Designing a Minibinder for a Tetratricopeptide Repeat Protein

The target is a tetratricopeptide repeat protein from Hymenobacteraceae, belonging to a family whose paired helices stack side by side. The binder is a 69-residue minibinder. Structures and binding outcomes alike come from a prediction model; nothing here has been measured in a laboratory.

Target sequence: MKKILALLASTIIMSSCFAQNDQINLLPMYGNIKKKPYQLKADKAFMDKADKDFSNRKEGSEHYSKLAWGYYERGDLATAMKRFNQSWLLDSMNCQPYWGFGNITGIQGKAQESNKLLRKAIALGCTSPFIHEALASNGFEMFEKTKDSQYLKEAEKSIQESLKADPKNARAINQKAVNFYYLQRYDSALVYINKAIKIDSLVVNAAFVKDVKKKIK

Starting binder: KINLIQPFASPFGIEEIAQRLYSEGASMEEIQKVLQEKFEEFKKDMSPEEKAEFDSGSTKDRWYDGEKV

The predicted pose of the binder on its target:
């Protein structure tokens, strides 16, 4: 009885989530969900218009990614996701929608999904220290959830990739301090705090500095 | 307690610019003016319809809005 009810509740929840998610354009790559006829019709109309408005699919995809980043920067993550999906629909080899998907899923606390999408953006040719810093942020999120130090090891690898491009990247140096703080290596954390402050004190949280200094004693 | 996790920056870095202005003592009015200037980059390539939607703050997505066409 209890086991059967748990199975039915689990099935109902999954069916309910799928049925409620008619807005599959709020999920990266439309959630890989089989589209309904009216959704396929809307996609065809969109792509036909894009073929009229742009010289090619790559140009149209770049336009919709730029739109998406505009909404993203304004804090409208729902509209940003919809525009990244349109960008992806026009050109699934454009790295930009994967960067957008990764950022939004990272903000949603979906750190493992975010990392997959961000790594896809890198593989397709997005090159930015910001992507590696996002991967490190996801590693810190996973460490906070699990207390598994393997995620700090992964974060350190990502921080090193960001520092390769610019060794004076104060944001990445601060993330190195944060990594040592999570490892409880507070003397090392303070070394990198001071290094980051010397370059750009605005990237270092003052309460973080105070807490590290307190813990060294 | 302390938020040690950095924001997820876009390739345009506008959130970083806003944070820097705030930390340097800029007023909210000054920050809004600078941000409006930075958003002109996004609007340069927008159609009139896209600009109107962006400026209104509408989030409605007509592509999947409602049922059948």
């Amino acid at each position: 009885m209890k086991k059967i009810l748990a199975l039915l509740a689990s099935t109902i929840i999954m069916s309910s989530c799928f049925a409620q998610n008619d807005q599959i354009n709020l999920l990266p790559m439309y959630g890989n969900i089989k589209k309904k006829p009216y959704q396929l019709k809307a996609d065809k109309a969109f792509m036909d218009k894009a073929d009229k408005d742009f010289s090619n699919r790559k140009e149209g995809s770049e336009h919709y990614s730029k739109l998406a980043w505009g909404y993203y920067e304004r804090g409208d993550l729902a509209t940003a996701m919809k525009r990244f999906n349109q960008s992806w629909l026009l050109d699934s080899m454009n790295c930009q929608p994967y960067w957008g998907f990764g950022n939004i899923t990272g903000i949603q606390g979906k750190a493992q999904e975010s990392n997959k999408l961000l790594r896809k953006a890198i593989a397709l040719g997005c090159t930015s220290p910001f992507i590696h810093e996002a991967l490190a942020s996801n590693g810190f999120e996973m460490f906070e959830k699990t207390k598994d130090s393997q995620y700090l090891k992964e974060a350190e690898k990502s921080i090193q990739e960001s520092l390769k491009a610019d060794p004076k990247n104060a944001r990445a140096i601060n993330q190195k301090a944060v990594n040592f703080y999570y490892l409880q290596r507070y003397d090392s954390a303070l070394v990198y705090i001071n290094k980051a402050i010397k370059i750009d004190s605005l990237v270092v949280n003052a309460a973080f500095v105070k807490d590290v200094k307190k813990k060294i004693k | 307690k302390i938020n040690l996790i950095q924001p997820f920056a876009s390739p345009f870095g506008i959130e970083e610019i806003a944070q820097r202005l705030y930390s340097e003592g800029a007023s909210m009015e000054e920050i809004q003016k600078v941000l409006q200037e930075k958003f002109e980059e996004f609007k340069k390539d927008m159609s009139p319809e896209e600009k109107a939607e962006f400026d209104s703050g509408s989030t409605k997505d007509r592509w999947y809005d409602g049922e059948k066409v």

The starting design meets the target in three stretches. Its opening loop lies along the target's helices: Ile2 and Leu4 pack on Phe208, Gln6 and Phe8 make backbone hydrogen bonds to Ser137 and Asn103, and Pro11 and Phe12 rest on Trp69. In helix 1, Arg20 forms a salt bridge with the target's Asp200. Helices 2 and 3 bring Phe39, Phe42, Glu50, Glu53 and Phe54 to a surface that includes His63, Lys66, Gly70, Arg74 and Arg83. Near the end of the chain, Tyr64 reaches the target's Ile24, Asn25 and Tyr30.

Each round applies a few substitutions to the best design so far. They are kept only if the new design is predicted to bind better.

1. What happens when helix 2 takes Phe39 to Leu and the end loop takes Trp63 to Met and Gly66 to Asn? Prediction: binding is about the same, so the best design so far is unchanged. Phe39 packs on the target's Glu73 and Arg74, while Leu39 only grazes them. Met63 gains a contact with the target's Asp22, and Asn66 has no lasting partner. Perhaps the lost ring contact at position 39 contributes little by itself.

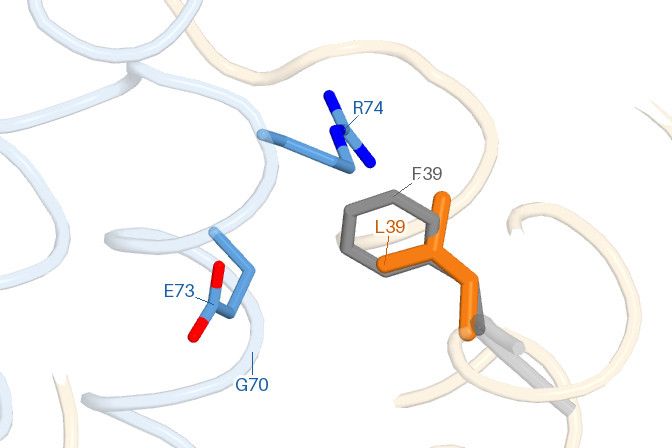
Phe39 to Leu, with the old side chain in gray, the new one in orange and the target's Gly70, Glu73 and Arg74 in blue. In every panel, a dashed line is a polar contact in that particular model; only those that persist from model to model count as bonds in the text.

2. Can the binder take Arg20 to Glu in helix 1, with Glu53 to Asp and Phe54 to Leu in helix 3? Prediction: this design binds far worse, and none of the three is kept. Arg20 loses its salt bridge with the target's Asp200, and Glu53 trades its salt bridge with Arg83 for a hydrogen bond to Tyr71. Leu54 keeps Gly70 and Tyr71 but no longer packs on Arg74. The binder also settles differently. One likely factor is charge, since Glu20 would bring a second negative group towards Asp200, but the three effects cannot be separated.

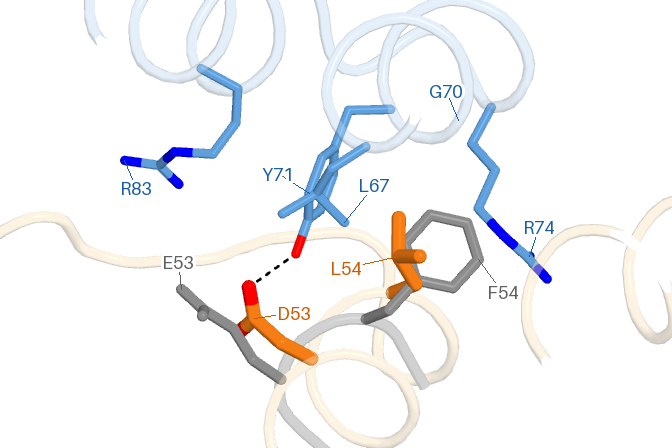
Phe54 to Leu and Glu53 to Asp, near the target's Gly70, Tyr71, Arg74 and Arg83.

3. Would larger or more polar side chains help, with Ser23 to Met in helix 1, Phe42 to Trp in helix 2 and Phe54 to Tyr in helix 3? Prediction: the trio is disfavored by the calculation and is set aside. Met23 still packs on the target's Leu202. Trp42 keeps Lys66 and Gly70 but loses Trp69. Tyr54 holds its old contacts and adds hydrogen bonds to Gly70 and Tyr71. The binder shifts, and Ile2 trades Ala207 and Asp211 for Tyr181 and Tyr182. The contacts do not clearly explain the drop.

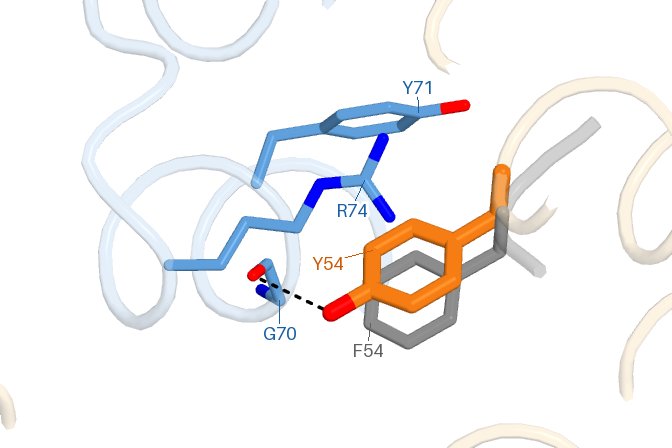
Phe54 to Tyr, with the target's Gly70, Tyr71 and Arg74.

4. How much does the opening loop depend on its greasy residues, if Ile2 becomes Ser, Leu4 becomes Phe and Phe12 becomes Tyr? Prediction: there is no real change, and the best design so far stands. Ser2 loses the target's Ala207, Phe208 and Asp211, and Phe4 gives up Val178, Tyr181 and Phe208 for a faint touch on Asn205. Tyr12 still packs on Trp69. It is surprising that so much lost contact costs so little, and the contacts do not say why.

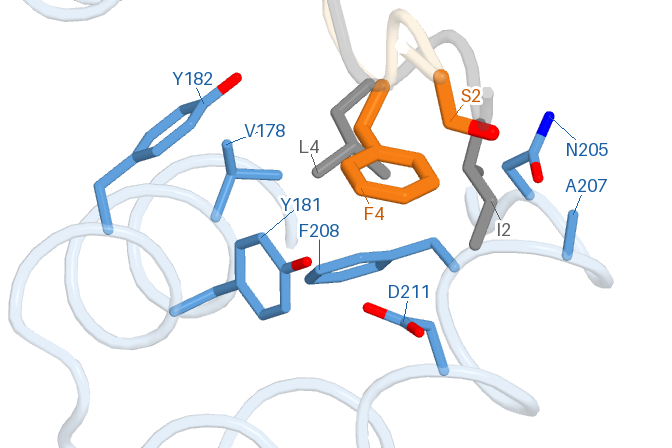
Leu4 to Phe and Ile2 to Ser, with the target's Val178, Tyr181, Ala207 and Phe208 among the residues drawn.

5. What do new polar groups offer, with Phe39 to Tyr in helix 2 and Thr59 to Glu and Trp63 to Ile in the end loop? Prediction: the design ranks level with the best so far, which remains in place. Tyr39 still packs on the target's Glu73 and Arg74, and its side chain adds a hydrogen bond to the backbone of Glu73. Glu59 forms salt bridges with Lys82 and Arg83, as its negative charge allows. Ile63 makes only a weak contact with Tyr38. Added polar contacts need not add predicted affinity.

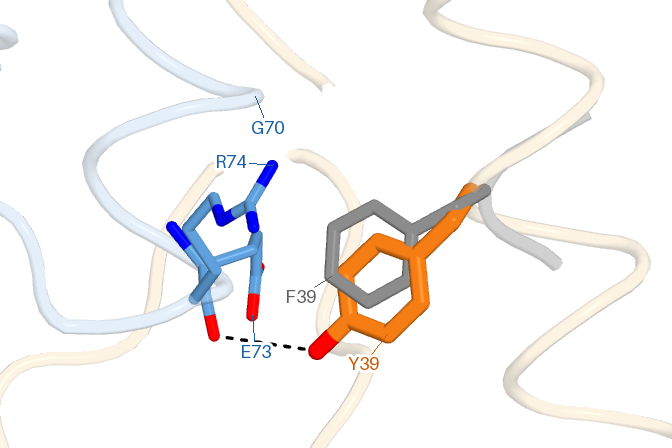
Phe39 to Tyr, beside the target's Gly70, Glu73 and Arg74.

6. Does an aromatic ring suit helix 3 at Glu50 to Tyr, tried with Ile14 to Leu in helix 1 and Lys60 to Glu in the end loop? Prediction: the modelled complex is worse, so all three are dropped. Leu14 keeps the contacts of Ile14 with the target's Glu73. Tyr50 loses the hydrogen bond to His63 and the packing on Leu67, turning to Asp53, Phe54, His63 and Tyr64 of the target. Glu60 loses a slight contact with Lys82. Losing the acidic group beside His63 may matter, though this round does not isolate it.

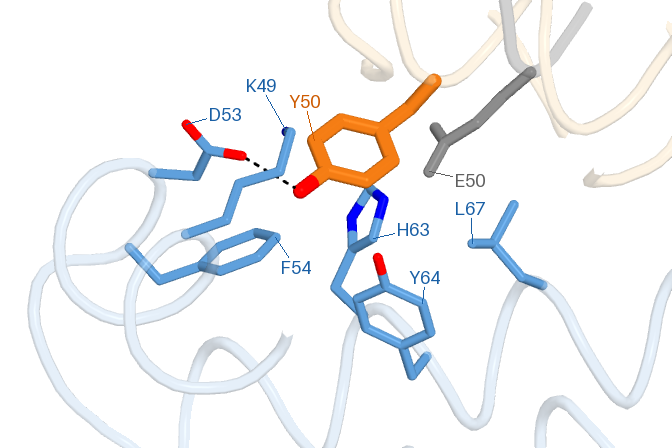
Glu50 to Tyr, with the target's Asp53, Phe54, His63, Tyr64 and Leu67.

7. What if Ile2 becomes Leu in the opening loop, Arg20 becomes Pro in helix 1 and Glu50 becomes Lys in helix 3? Prediction: binding falls far below the best design so far, which is retained. Leu2 moves from the target's Ala207, Phe208 and Asp211 to Tyr181. Pro20 and Lys50 are both left without a partner, so the salt bridge with Asp200 and the hydrogen bond to His63 disappear. Asp45 also loses its salt bridge with Lys66. The missing charged and polar contacts probably contribute, in shares that cannot be assigned.

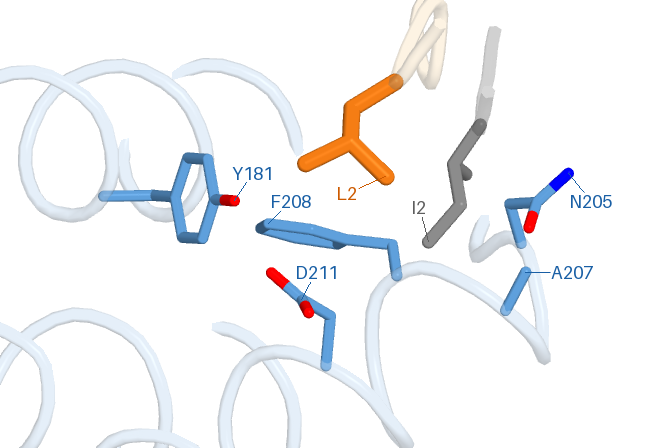
Ile2 to Leu, with the target's Tyr181, Ala207, Phe208 and Asp211.

8. Can polar residues stand in for greasy ones, with Ile5 to Ser and Phe12 to Arg in the opening loop and Phe54 to Asn in helix 3? Prediction: this version is expected to bind worse and is not carried forward. Ser5 loses the target's Glu141 and nearly all of its contact with Ser137. Arg12 swaps Trp69 for a salt bridge with Glu73. Asn54 keeps one hydrogen bond to Arg74 but no longer packs on Gly70, Tyr71 or Arg74. A small polar side chain probably covers this surface poorly.

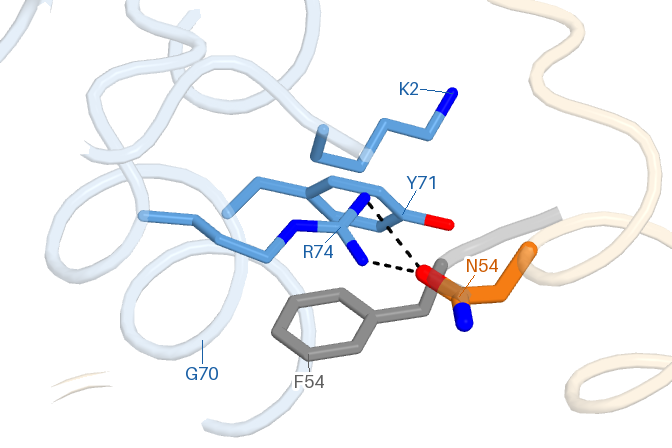
Phe54 to Asn, with the target's Gly70, Tyr71 and Arg74.

9. Is a slightly smaller greasy residue enough at Ile2 to Val, alongside Glu15 to Arg in helix 1 and Asp55 to Ser in helix 3? Prediction: the result is about even, and the best design so far does not change. Val2 packs on the target's Val178, Tyr181, Tyr182 and Phe208, while Leu4 leaves that area for Asn205. Arg15 loses its backbone hydrogen bond to Glu73, and Ser55 touches Arg74 as lightly as before. The two loop residues may partly cover for each other, both being greasy.

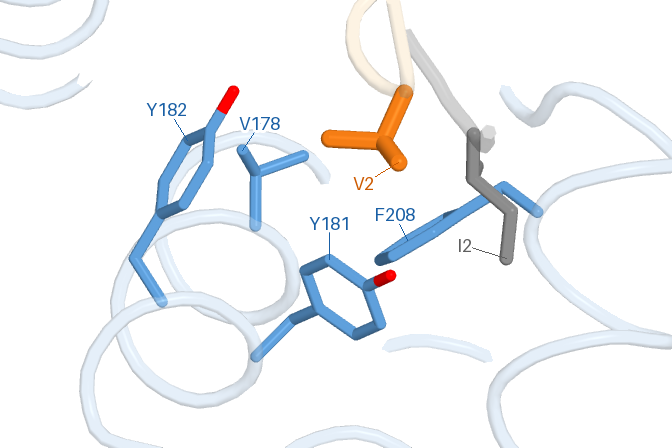
Ile2 to Val, with the old binder laid onto the new pose, near the target's Val178, Tyr181, Tyr182 and Phe208.

10. How does the widest aromatic fare at Phe54 to Trp in helix 3, when Asn3 to Lys and Phe12 to Gly change the opening loop? Prediction: the calculation sees little difference, so the substitutions are not kept. Trp54 packs on the same target residues, Gly70, Tyr71 and Arg74, and gains a backbone hydrogen bond to Tyr71. Gly12 has no side chain to place on Trp69. Lys3 still only brushes Asn205. The binder shifts as well. Trp54 may offset the loss at position 12, but that is only a guess.

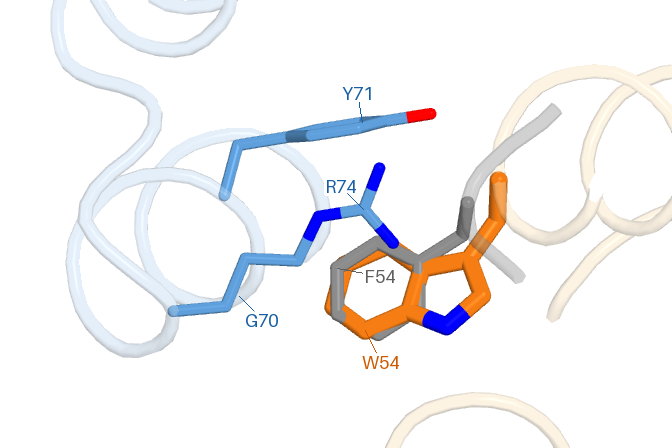
Phe54 to Trp, with the target's Gly70, Tyr71 and Arg74.

11. What do Glu53 to Val in helix 3 and Trp63 to Arg and Tyr64 to Phe in the end loop bring about? Prediction: binding is nearly unchanged, and the best design so far holds. Val53 loses the salt bridge with the target's Arg83. Phe64 keeps Ile24, Asn25, Tyr30 and Gln39 but, without a hydroxyl, loses the hydrogen bond to Asp43. Arg63 finds no partner. In this setting, neither polar contact appears essential.

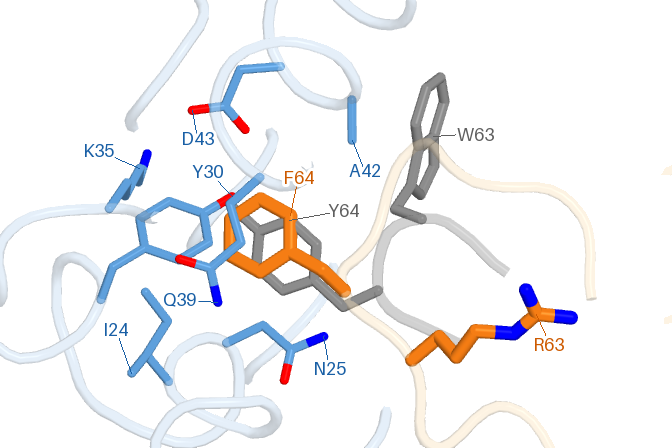
Tyr64 to Phe and Trp63 to Arg, with the target's Ile24, Asn25, Tyr30, Gln39 and Asp43 among the residues drawn.

12. Does the opening loop need its glutamine, if Gln6 becomes Thr while Glu24 becomes Arg in helix 1 and Gly66 becomes Val in the end loop? Prediction: the score is a near tie, and nothing is carried forward. Thr6 loses the backbone hydrogen bond to the target's Ser137 and the packing on Arg171 and Gln175. Arg24 and Val66 lose the faint contacts their predecessors had, and Ile2 lets go of Ala207 and Asp211. The contacts alone would suggest a loss, so the tie is unexplained.

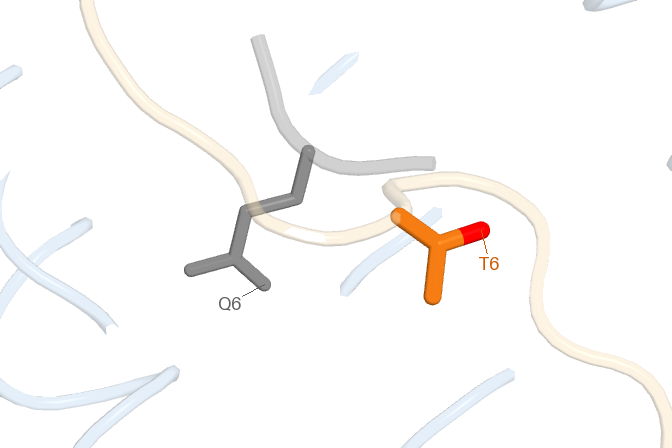
Gln6 to Thr, with the old binder laid onto the new pose and no target residue close enough to be drawn.

13. What follows from Phe12 to Tyr in the opening loop, with Gln19 to Glu and Ser23 to Lys in helix 1? Prediction: this design is predicted to bind better, and it becomes the best design so far, with all three substitutions kept. Tyr12 still packs on the target's Trp69. Lys23 keeps Leu202 and adds a side-chain hydrogen bond to that residue's backbone. Glu19 touches nothing on the target, as Gln19 did before it. The new hydrogen bond is a plausible contributor, but the round does not separate the three.

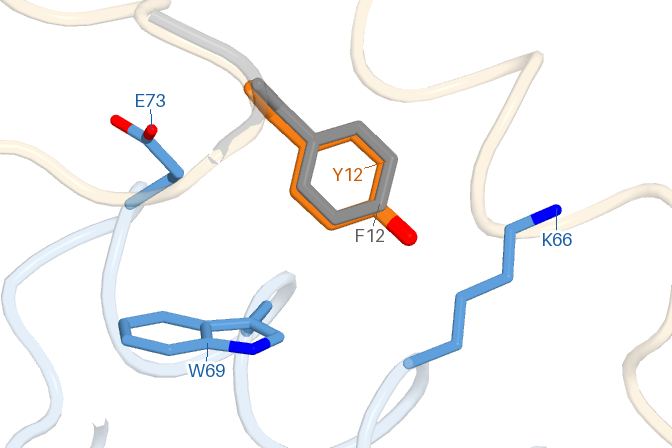
Phe12 to Tyr, with the target's Lys66, Trp69 and Glu73.

14. Starting now from Tyr12, Glu19 and Lys23, what do Asn3 to Gln, Glu24 to Arg and Tyr64 to Trp do? Prediction: the new design is on a par with the best so far, which is left as it is. Trp64 keeps the target's Ile24, Asn25, Tyr30, Gln39 and Asp43, exchanging Ala42 for Lys35. Arg24 still packs on Leu202, and Gln3 barely meets Asn205. One aromatic ring replaces another at position 64, which may be why little changes.

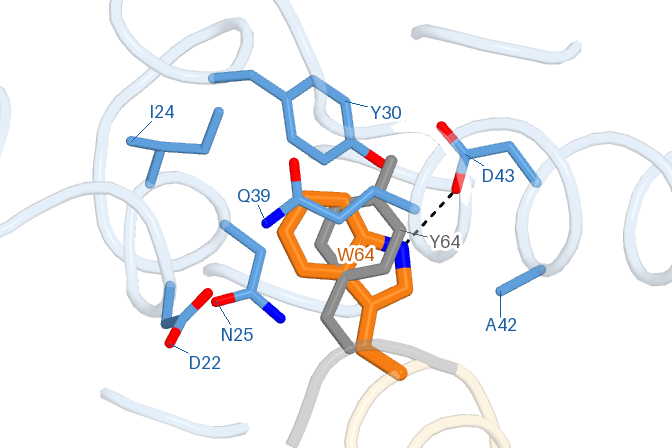
Tyr64 to Trp, with the target's Ile24, Asn25, Tyr30, Gln39 and Asp43 among the residues drawn.

15. How much reshaping can the opening loop take, with Leu4 to Met, Ala9 to Trp and Pro11 to Leu together? Prediction: binding is far worse, and the substitutions are discarded. Trp9 reaches the target's Asn103, Gly106, Ile107 and Ala134, but Gln6 and Phe8 lose backbone hydrogen bonds to Ser137 and Tyr72. Leu11 no longer packs on Trp69 or Trp99. Met4 keeps Val178 and gains Tyr182. Trp9 is much larger than Ala9 and may push the loop out of place.

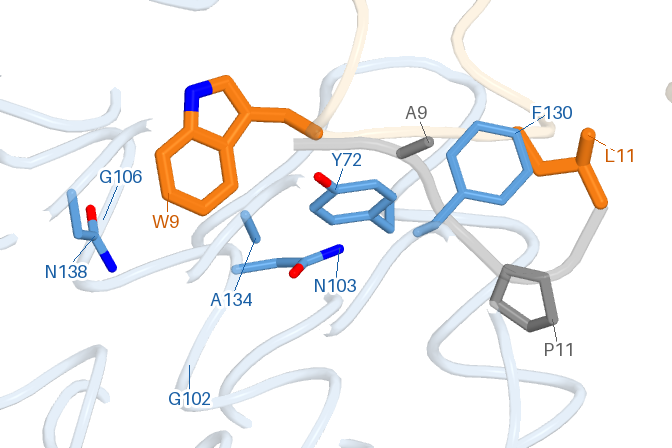
Ala9 to Trp and Pro11 to Leu, with the target's Tyr72, Asn103, Gly106, Phe130 and Ala134 among the residues drawn.

16. Do the helices accept Phe39 to His and Glu50 to Trp, with Ser58 to Glu in the loop beyond? Prediction: the combination is strongly disfavored by the calculation, and the best design so far remains. His39 loses the target's Glu73 and Arg74. Trp50 packs on His63, Tyr64 and Leu67 but cannot keep the acid's hydrogen bond to His63. Glu58 gains a backbone hydrogen bond to Tyr71, and the binder shifts. The losses at 39 and 50 may both count.

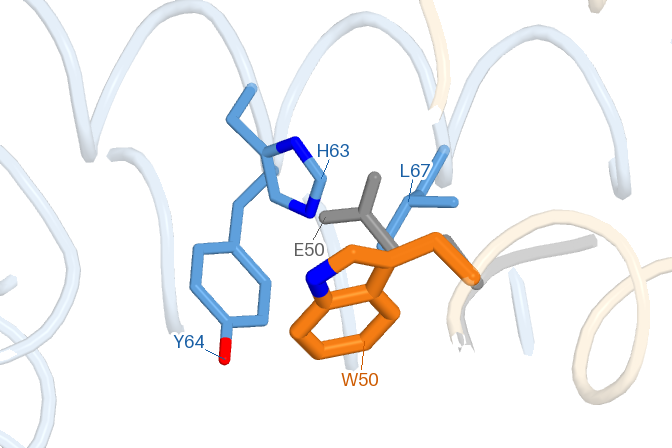
Glu50 to Trp, with the old binder laid onto the new pose, near the target's His63, Tyr64 and Leu67.

17. What comes of Phe8 to Met in the opening loop, Phe39 to Tyr in helix 2 and Tyr64 to Phe in the end loop? Prediction: the trio is favored by the calculation, and the resulting design takes over as the best so far. Met8 keeps the target's Asn103, Gly106 and Ala134 but loses Ile107, Asn138 and one backbone hydrogen bond. Tyr39 still packs on Glu73 and Arg74. Phe64 loses its contacts altogether. Elsewhere, Gln6 gains a hydrogen bond to Glu133 and Tyr12 reaches Lys66. Flexible Met8 may let the loop settle, but the contacts do not settle the matter.

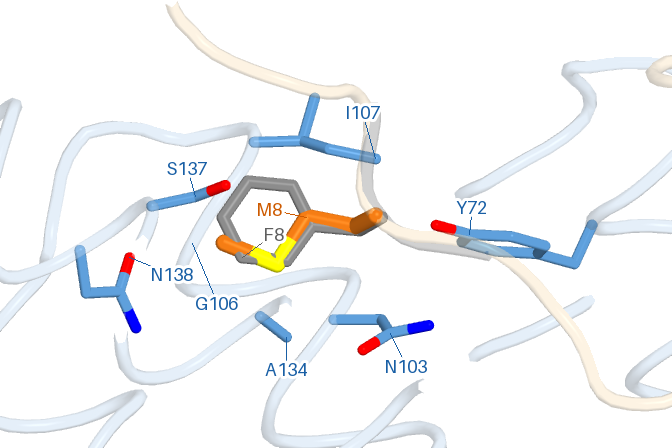
Phe8 to Met, with the target's Tyr72, Asn103, Gly106, Ile107 and Ala134 among the residues drawn.

The design from round 17 is the overall best, and it is predicted to bind far better than the starting design. It carries Met8, Tyr12, Glu19, Lys23, Tyr39 and Phe64.

Final binder: KINLIQPMASPYGIEEIAERLYKEGASMEEIQKVLQEKYEEFKKDMSPEEKAEFDSGSTKDRWFDGEKV

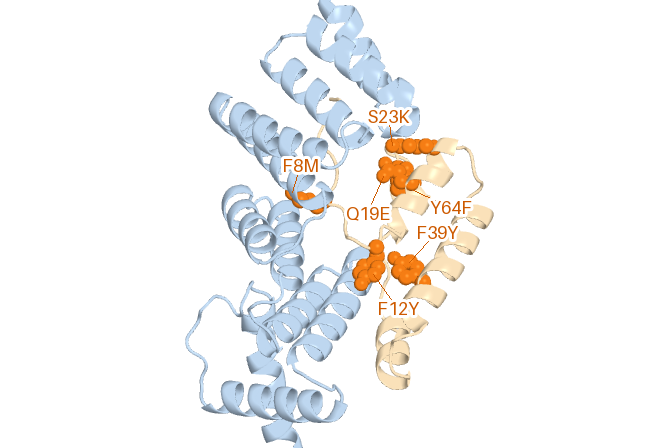
The whole final complex, with the target in pale blue, the binder in pale orange and the side chains that differ from the start as orange spheres.

What this target wants from a binder

The predictions favor an opening loop that lies along the target's helices. Greasy side chains at positions 2 and 4 suit the patch around Val178, Tyr181 and Phe208, although Ser2 with Phe4 cost little. Position 8 accepts Met in the best design. Keeping small Ala9 and Pro11 looks prudent, since changing both along with Leu4 went badly. At position 12, Tyr beside Trp69 belongs to the best design, Gly was tolerated in one combination, and Arg appeared only in a worse one.

In helix 1, Arg20 faces Asp200, and both designs that lost it fell far behind, each with other changes. Lys23 suits Leu202, offering both packing and a hydrogen bond.

In helices 2 and 3, an aromatic at 39 is a sound choice: Tyr appears in the best design, Leu made no difference, and His came with a large loss. Glu50 beside His63 is worth keeping, as Tyr, Lys and Trp all appeared in weaker designs. At 54, Phe or Trp looks safest; Leu, Tyr and Asn all came with losses. Glu53 is less clear, because Val held level without its salt bridge.

The end loop is forgiving: every substitution tried at 63, 64 and 66 held level or came with a gain. Overall, the predictions advise against removing the charge at 20, the acid at 50 or the broad ring at 54. Because substitutions were always made in groups, these remain leads to test one at a time.